A two-helix minibinder for a bacterial exonuclease domain-containing protein

The chemical problem at this site is to cover a hydrophobic surface without stranding the polar groups that run through it. The target, a bacterial exonuclease domain-containing protein, presents Phe101, Leu128, Val132 and Phe133 alongside stretches of backbone and the polar side chains of Gln111, Glu112 and Arg124.

Target sequence: MPIIIVWDTEYTTWDGAMARGWSGEGEYRELVQLAAQKLDLSSGEILDVMDIFVRPVRNPELSDCFKDLTAITQEQVDKQGLSFAEAYQQFKEFAGDTPCFSYGMDCVILQEGCVLNDMVYDLRCPFLDATVFIKNAGIDVRQYTSGTVSKAFDIDLPGHVHNAMHDVDSLTQALCALHKKLPVKVA

Starting binder: QKLTFEEMIEASVELFKELMEKVDEEIEKAKEEEGSEDIENIRIRALEPLSTEFNERIFEELRESQ

Co-folded model of the target and the binder:
Amino acid sequence: MPIIIVWDTEYTTWDGAMARGWSGEGEYRELVQLAAQKLDLSSGEILDVMDIFVRPVRNPELSDCFKDLTAITQEQVDKQGLSFAEAYQQFKEFAGDTPCFSYGMDCVILQEGCVLNDMVYDLRCPFLDATVFIKNAGIDVRQYTSGTVSKAFDIDLPGHVHNAMHDVDSLTQALCALHKKLPVKVA
Amino acid sequence: QKLTFEEMIEASVELFKELMEKVDEEIEKAKEEEGSEDIENIRIRALEPLSTEFNERIFEELRESQ
């Protein structure tokens, strides 16, 4: 009976940053929100959740691009944000040795955060790329993001795409549907 | 023969463990050769190919299971 984690990150960005690979002056991918669900794949039951804000250090003032994309406010981060070190430790304790699925390899954000904060990256939980599994089911993963992929299984979710917990729930629904071998919507 | 989703997870976890052992070996080798001054850069370098290789191996195993 596999227990898995589904997780997602929101991180600082600017207009055109993805196309530049964050190569602009002072552009870093700094963690701002980390959300995770721990679940029993056999039952679909959510066993534990984590949803935290994190204060970026190199770019503490969030860009308009990031705020428009995520709907995260400066006030939320200023009042509720943990340090990267606190967030990293909380995720490490939450994850333990449990396999962690993300849409792509979000562990790179944690690795980069460790570099920026002079920390050793020491996470040992398995990090799995859910897009590989979803692609194997015949879905063109390029058509979706973590926040929209539940639609490939005809599941629509309320809430804001690019909010990390919304996006976790979308990916969780997709993986649970894959586990049940539900029909895939053909384009 | 087709693997179940649970079996694919198990295979992926085992592959991940194998790749992380290789990362550990590269880090230990670098420590013996260079000391600890460049651990951060060594870890980044070792993890970058690991992620690419991991994705490629998982995809191949999934295709072979169909």

The binder has 66 residues, so any higher number belongs to the target, and lower-numbered target residues are identified as such. Its first helix sets Phe5 among the target's Leu41, Phe133, Leu175, Leu178 and His179, lays Ile9 on Phe101, and pairs Asp24 with Arg124. The second helix runs from Val115 and Tyr121 across to Val132 and Asn136. All the structures and binding outcomes described here come from computation, and none has been measured.

The first variant, Leu47→His, ranks higher than the starting design. In the second helix, the leucine touches Gln111 and Tyr121, whereas the histidine keeps only Gln111. Nearby, Ile44 trades Val115 for Glu112, and Asn41 takes up Val115. A polar ring plausibly suits the glutamine's amide better than a hydrocarbon does. This becomes the running best.

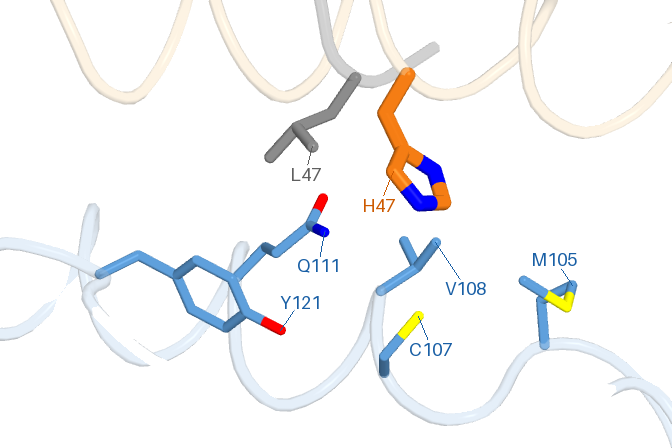
Leu47→His, with the old side chain gray, the new one orange, and target residues including Gln111 and Tyr121 blue. These views use one predicted model apiece and draw its polar contacts as dashes; the text follows the consensus of the predictions, so the two can differ.

With Glu48→Thr, one position along, predicted binding is reduced. The glutamate has no steady partner, and the threonine gains a hydrogen bond to Gln111, but Asn41 and Ile44 lose their new contacts. A β-branched residue may sit less comfortably in this helix, at a cost the hydrogen bond does not repay.

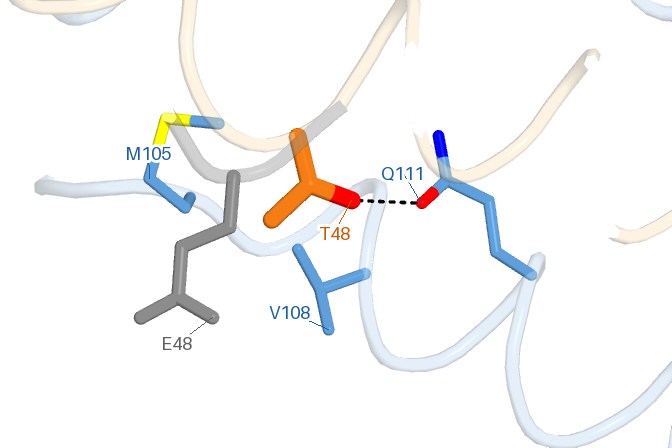
Glu48→Thr beside the target's Met105, Val108 and Gln111.

Met20→Leu, in the first helix, ranks lower than the running best. Either side chain rests against Arg124, so the local contact does not explain the result. Farther away some contacts form, while Glu40, Asn41 and Ile44 each lose one.

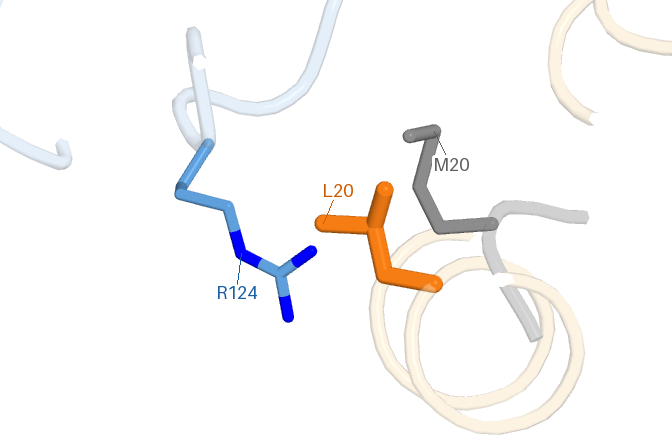
Met20→Leu with the target's Arg124.

Phe16→His/Glu40→Arg/Phe54→Leu reduces predicted binding. In the first helix, His16 leaves Phe127 and hydrogen-bonds to the backbone of Arg124. In the second, Arg40 forms a salt bridge with Asp118, replacing the glutamate's contact with Val120 and its hydrogen bond to the Tyr121 backbone. Leu54 loses the phenylalanine's marginal contact with Phe127 and Leu128. The binder shifts on the target, and no single mutation can be blamed.

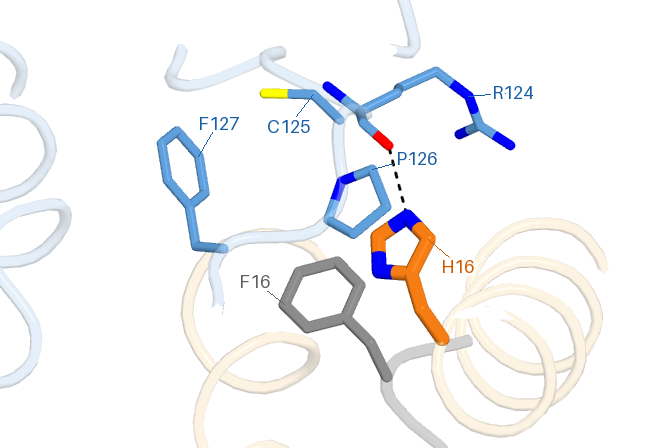
Phe16→His beside the target segment from Arg124 to Phe127.

Leu62→Ile, near the end of the second helix, ranks lower. Leucine reaches Val132, Phe133 and Asn136, while its isomer holds none of them steadily. The two are similarly hydrophobic, so shape is the likely issue: leucine branches farther from the backbone.

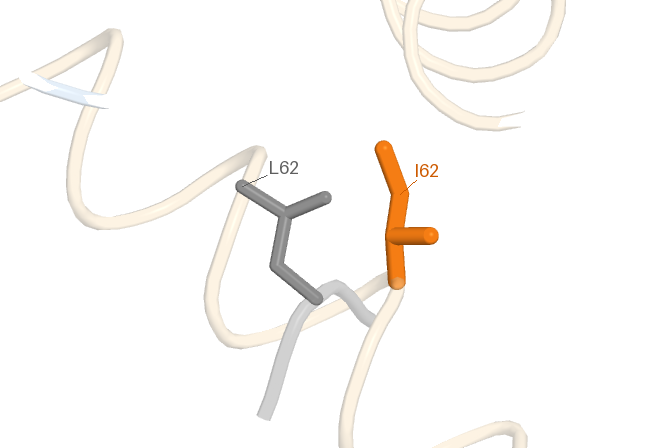
Leu62→Ile, with the old binder laid onto the new pose and no target residue near enough to draw.

Predicted binding is improved by Phe16→His alone. The histidine keeps the phenylalanine's contacts with Pro126 and Phe127 and adds a hydrogen bond to the Phe127 backbone, while Ile58 gains Phe133. The imidazole appears to serve as both a flat packing surface and a partner for the main chain. This suggests that the earlier triple mutation suffered from its other changes, or from the combination. His16 joins His47 in the running best.

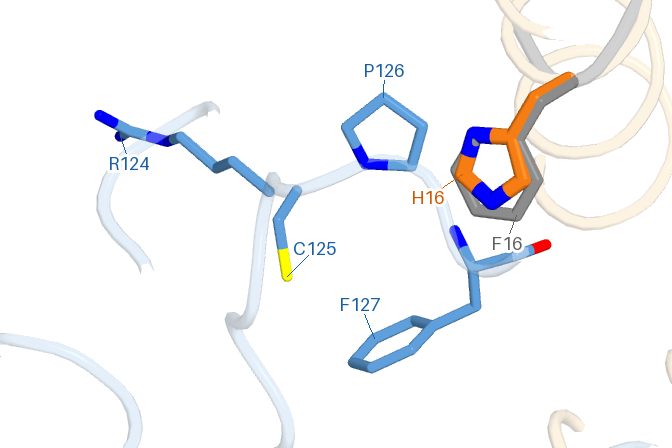
Phe16→His with the target's Arg124, Cys125, Pro126 and Phe127.

Ile44→Ala ranks far lower. The isoleucine lies against Gln111 and Glu112, and a methyl group holds neither. The binder moves, and His16 exchanges its hydrogen bond to Phe127 for one to the Arg124 backbone. Bulk here seems to brace the second helix against the target.

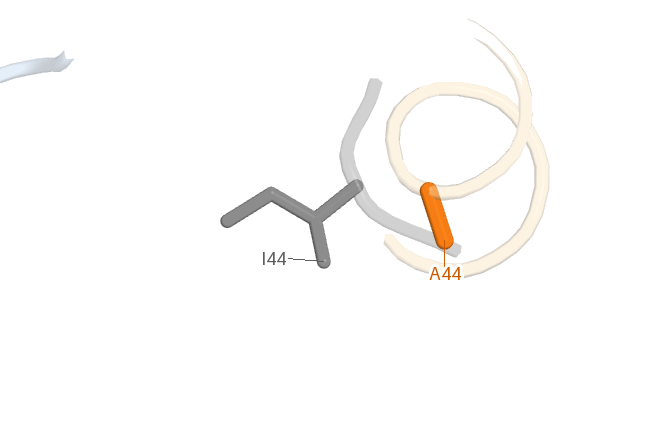
Ile44→Ala, with the old binder superposed on the new pose and no target residue within drawing distance.

With Ile44→Val, predicted binding is essentially unchanged. Valine still reaches both Gln111 and Glu112, so a smaller branched side chain apparently suffices where alanine does not. The running best keeps isoleucine.

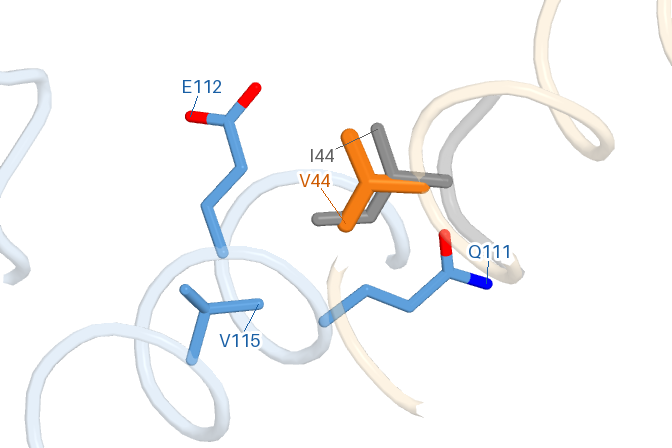
Ile44→Val beside the target's Gln111, Glu112 and Val115.

The combination Met8→Leu/Arg43→His/Phe59→Ser ranks lower. In the first helix, Leu8 firms up a faint contact with Phe133. In the second, His43 touches Val120 and hydrogen-bonds to the backbone of Tyr121, the residue the arginine leans on. Ser59 only grazes Val132, where phenylalanine covers Val132, Lys135 and Asn136. His16 also loses its bond to Phe127, and these effects cannot be separated.

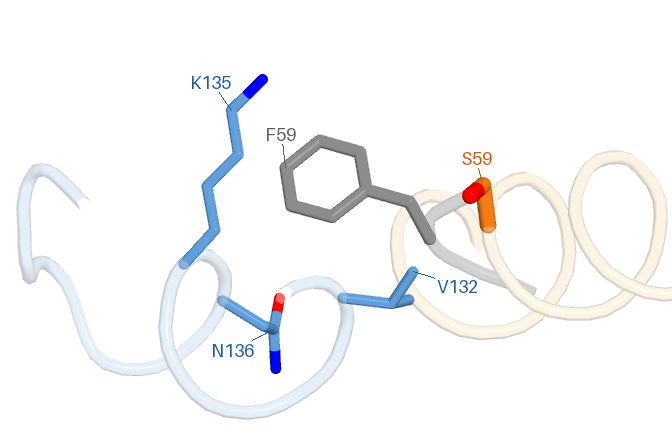
Phe59→Ser with the target's Val132, Lys135 and Asn136.

For Glu6→Arg/Ile9→Gly/Arg63→Leu, predicted binding is greatly reduced. Arg6 gives up the target's Pro2 and a hydrogen bond to His179. Gly9 leaves Phe101 and merely brushes the target's Met1 and Phe133, and Leu63 loses a slight contact with Asn136. The binder settles differently. Losing both polar and hydrophobic anchors on the first helix is a plausible cause, perhaps compounded by glycine's flexibility.

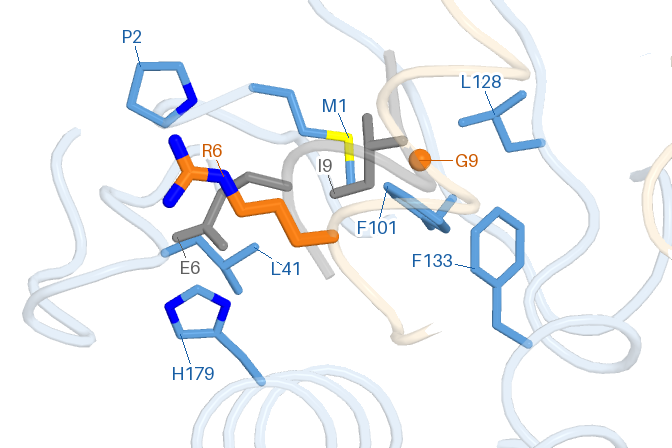
Ile9→Gly and Glu6→Arg among target residues including Pro2, Phe101, Phe133 and His179.

Glu10→Thr also ranks far lower. Locally, only a contact with the target's Met1 disappears, yet the binder is displaced, Val13 leaves Pro126 and His16 leaves Phe127. That local loss hardly explains so large an effect, and threonine's weaker preference for helices may contribute.

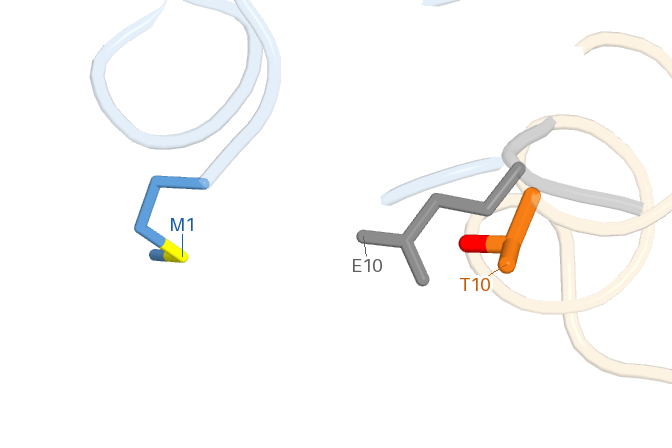
Glu10→Thr with the target's Met1.

Met20→Leu/Ile58→Val/Phe59→Gly improves predicted binding. Leu20 meets Arg124, which Met20 no longer holds steadily in the running best. Val58 keeps the isoleucine's contacts with Val132 and Phe133, and Gly59 sheds nearly all of the phenylalanine's. Elsewhere, Glu7 gains a salt bridge to Lys185 and Met8 reaches Leu182. Those gains near the target's C terminus may outweigh the lost ring, but no one mutation earns the credit, particularly as Met20→Leu alone ranks lower in an earlier background. All three are carried forward.

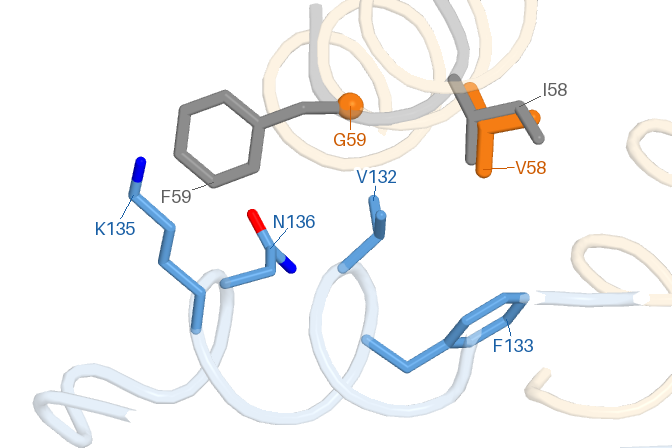
Ile58→Val and Phe59→Gly beside the target's Val132, Phe133, Lys135 and Asn136.

Against this new running best, Glu6→Asp/Glu40→Arg/Glu48→Thr ranks far lower. Asp6 keeps the hydrogen bond to His179 and touches the target's Met1 and Pro2. Arg40 again abandons Tyr121 for a salt bridge with Asp118, also bonding to its backbone and lying along Met119 and Val120. Thr48 skims Gln111. Despite the added contacts, the links to Lys185 and Leu182 are lost, which may matter more.

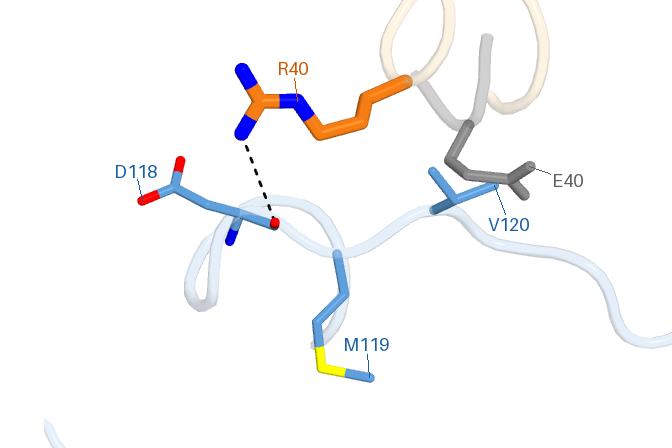
Glu40→Arg with the target's Asp118, Met119 and Val120, the old binder laid onto the new pose.

Predicted binding is sharply reduced with Glu40→Ile/Arg43→Val/Asn55→Asp. Ile40 moves onto the target's Tyr28, Glu112, Val115 and Leu116, and Val43 onto Gln111 and Glu112, so both positions release Tyr121. Asp55 stays on Val132 and adds a salt bridge to Lys135. The new hydrophobic pair may draw the second helix out of its seat, since Asn41 loses Val115 and Ile44 loses Gln111.

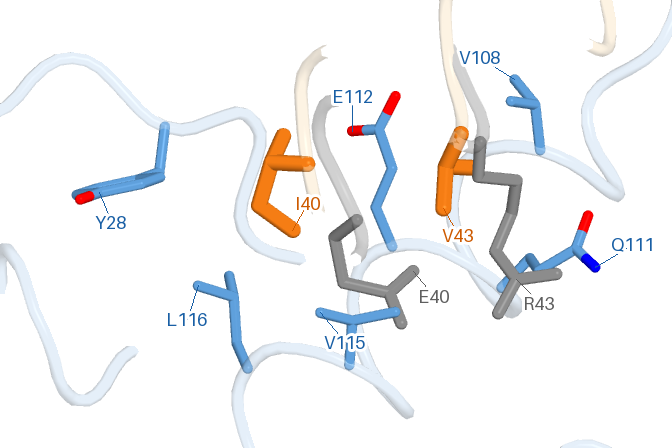
Glu40→Ile and Arg43→Val near the target's Tyr28, Gln111, Glu112, Val115 and Leu116, with the old binder superposed on the new pose.

Glu48→Thr, tried alone on the current running best, ranks far lower. This time the threonine scarcely reaches Gln111, and the first helix loses its hydrogen bond to His179, its salt bridge to Lys185 and the Met8 contact with Leu182. Since Glu48 has no steady target partner, its value is probably indirect. This mutation could by itself account for the drop with Glu6→Asp/Glu40→Arg/Glu48→Thr.

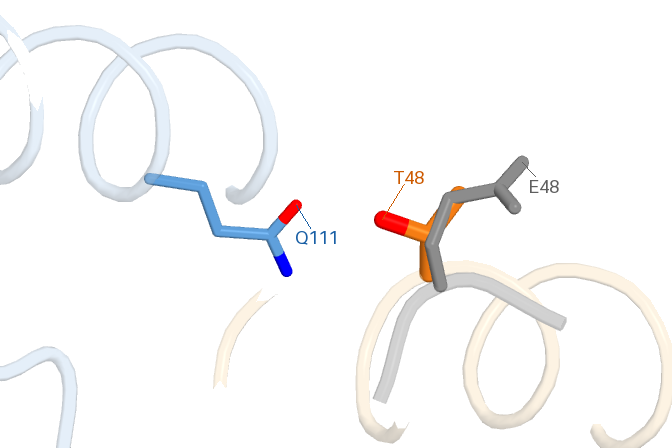
Glu48→Thr and the target's Gln111, with the old binder laid onto the new pose.

Val13→Glu strongly reduces predicted binding. The valine, midway along the first helix, touches both Pro99 and Pro126, while glutamate retains only Pro99. Proline rings offer a carboxylate no hydrogen-bond donor, so a charge is probably costly here. Contacts with Leu182, Val184 and Lys185 go as well.

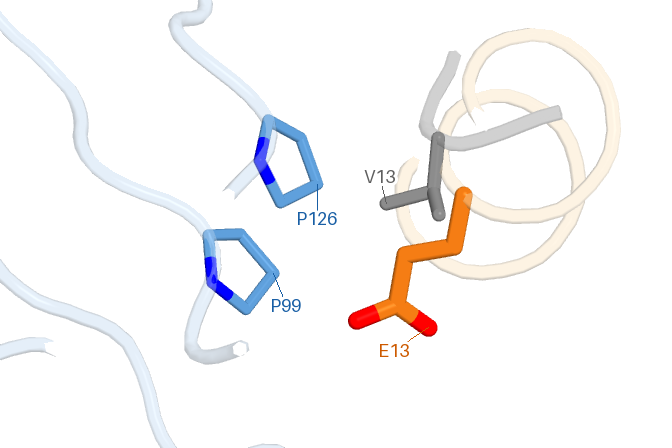
Val13→Glu with the target's Pro99 and Pro126.

The variant Thr4→Tyr/Asn41→Val/Arg63→Thr ranks far lower. In the binder's opening loop, Tyr4 lies on Pro183 and Val184 instead of Val184 and Lys185, and the neighbouring Glu7 salt bridge breaks. Val41 loses the asparagine's contact with Val115, while position 63 stays at the fringe of Asn136. The changes at 4 and 41 are the likelier causes, though neither is isolated.

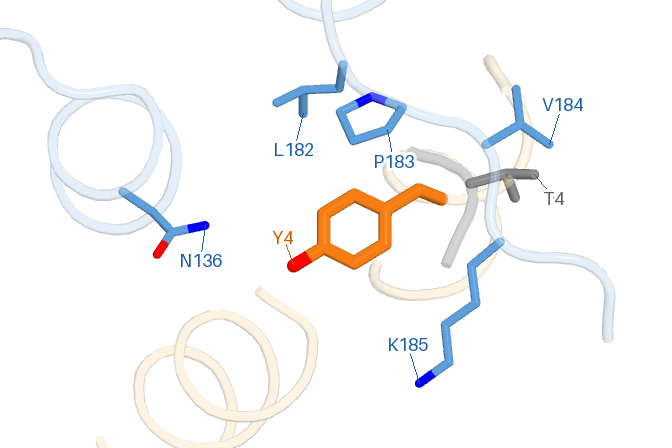
Thr4→Tyr beside the target's Asn136 and the stretch from Leu182 to Lys185.

With the reversion His47→Leu, predicted binding is greatly reduced. Leucine leaves Gln111 for Tyr121 and Asp122, the binder slides, and Lys2, Thr4 and Phe5 lose contacts with the target's C-terminal loop. This supports the idea that histidine here helps to set the position of the whole binder.

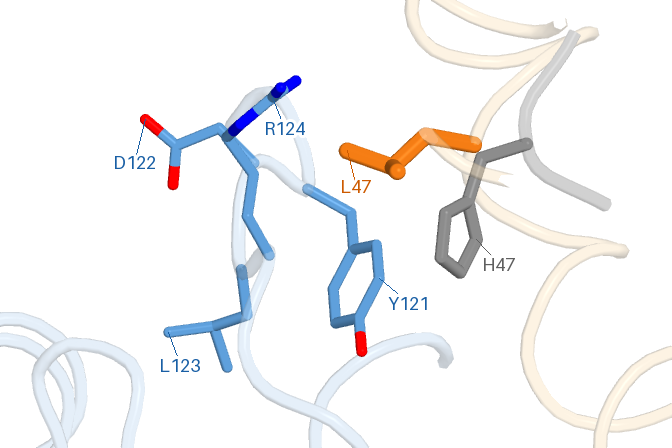
His47→Leu with target residues Tyr121 to Arg124, the old binder superposed on the new pose.

The best design overall carries Phe16→His/Met20→Leu/Leu47→His/Ile58→Val/Phe59→Gly. It ranks far higher than the start, and its interface is predicted with confidence.

Final binder: QKLTFEEMIEASVELHKELLEKVDEEIEKAKEEEGSEDIENIRIRAHEPLSTEFNERVGEELRESQ

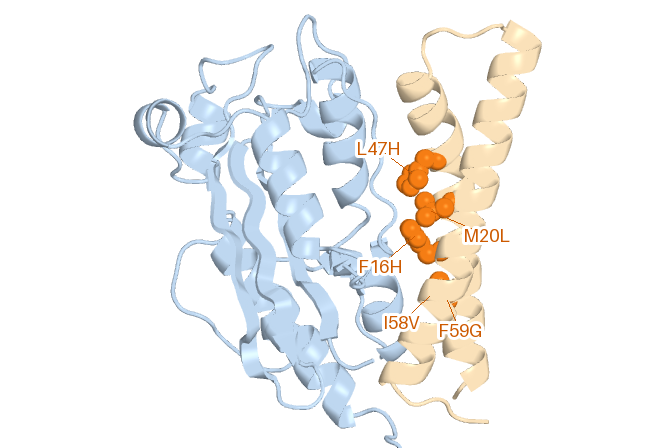
The final complex, with the target pale blue, the binder pale orange, and side chains that differ from the start as orange spheres.

The predictions favor a binder that covers this target's hydrophobic surface while pairing with its backbone. On the first helix, that means nonpolar side chains at 5, 9 and 13, facing Phe133, Phe101 and the two prolines, and histidine at 16 to bond with the Phe127 main chain. On the second, it means histidine at 47 against Gln111, isoleucine or valine at 44 and 58, and leucine at 62, with no need for a ring at 59 in the final combination. Around these, the best model has acidic side chains linking Glu6 to His179, Glu7 to Lys185, Asp24 to Arg124 and Glu40 to the Tyr121 backbone, although neither these nor positions 5 and 9 are tested singly. The predictions disfavor glutamate at 13, alanine at 44, leucine at 47, isoleucine at 62, and threonine in place of the helical glutamates at 10 and 48. They also give little reason to chase a new salt bridge or hydrogen bond when it comes at the expense of contacts that already seat the two helices.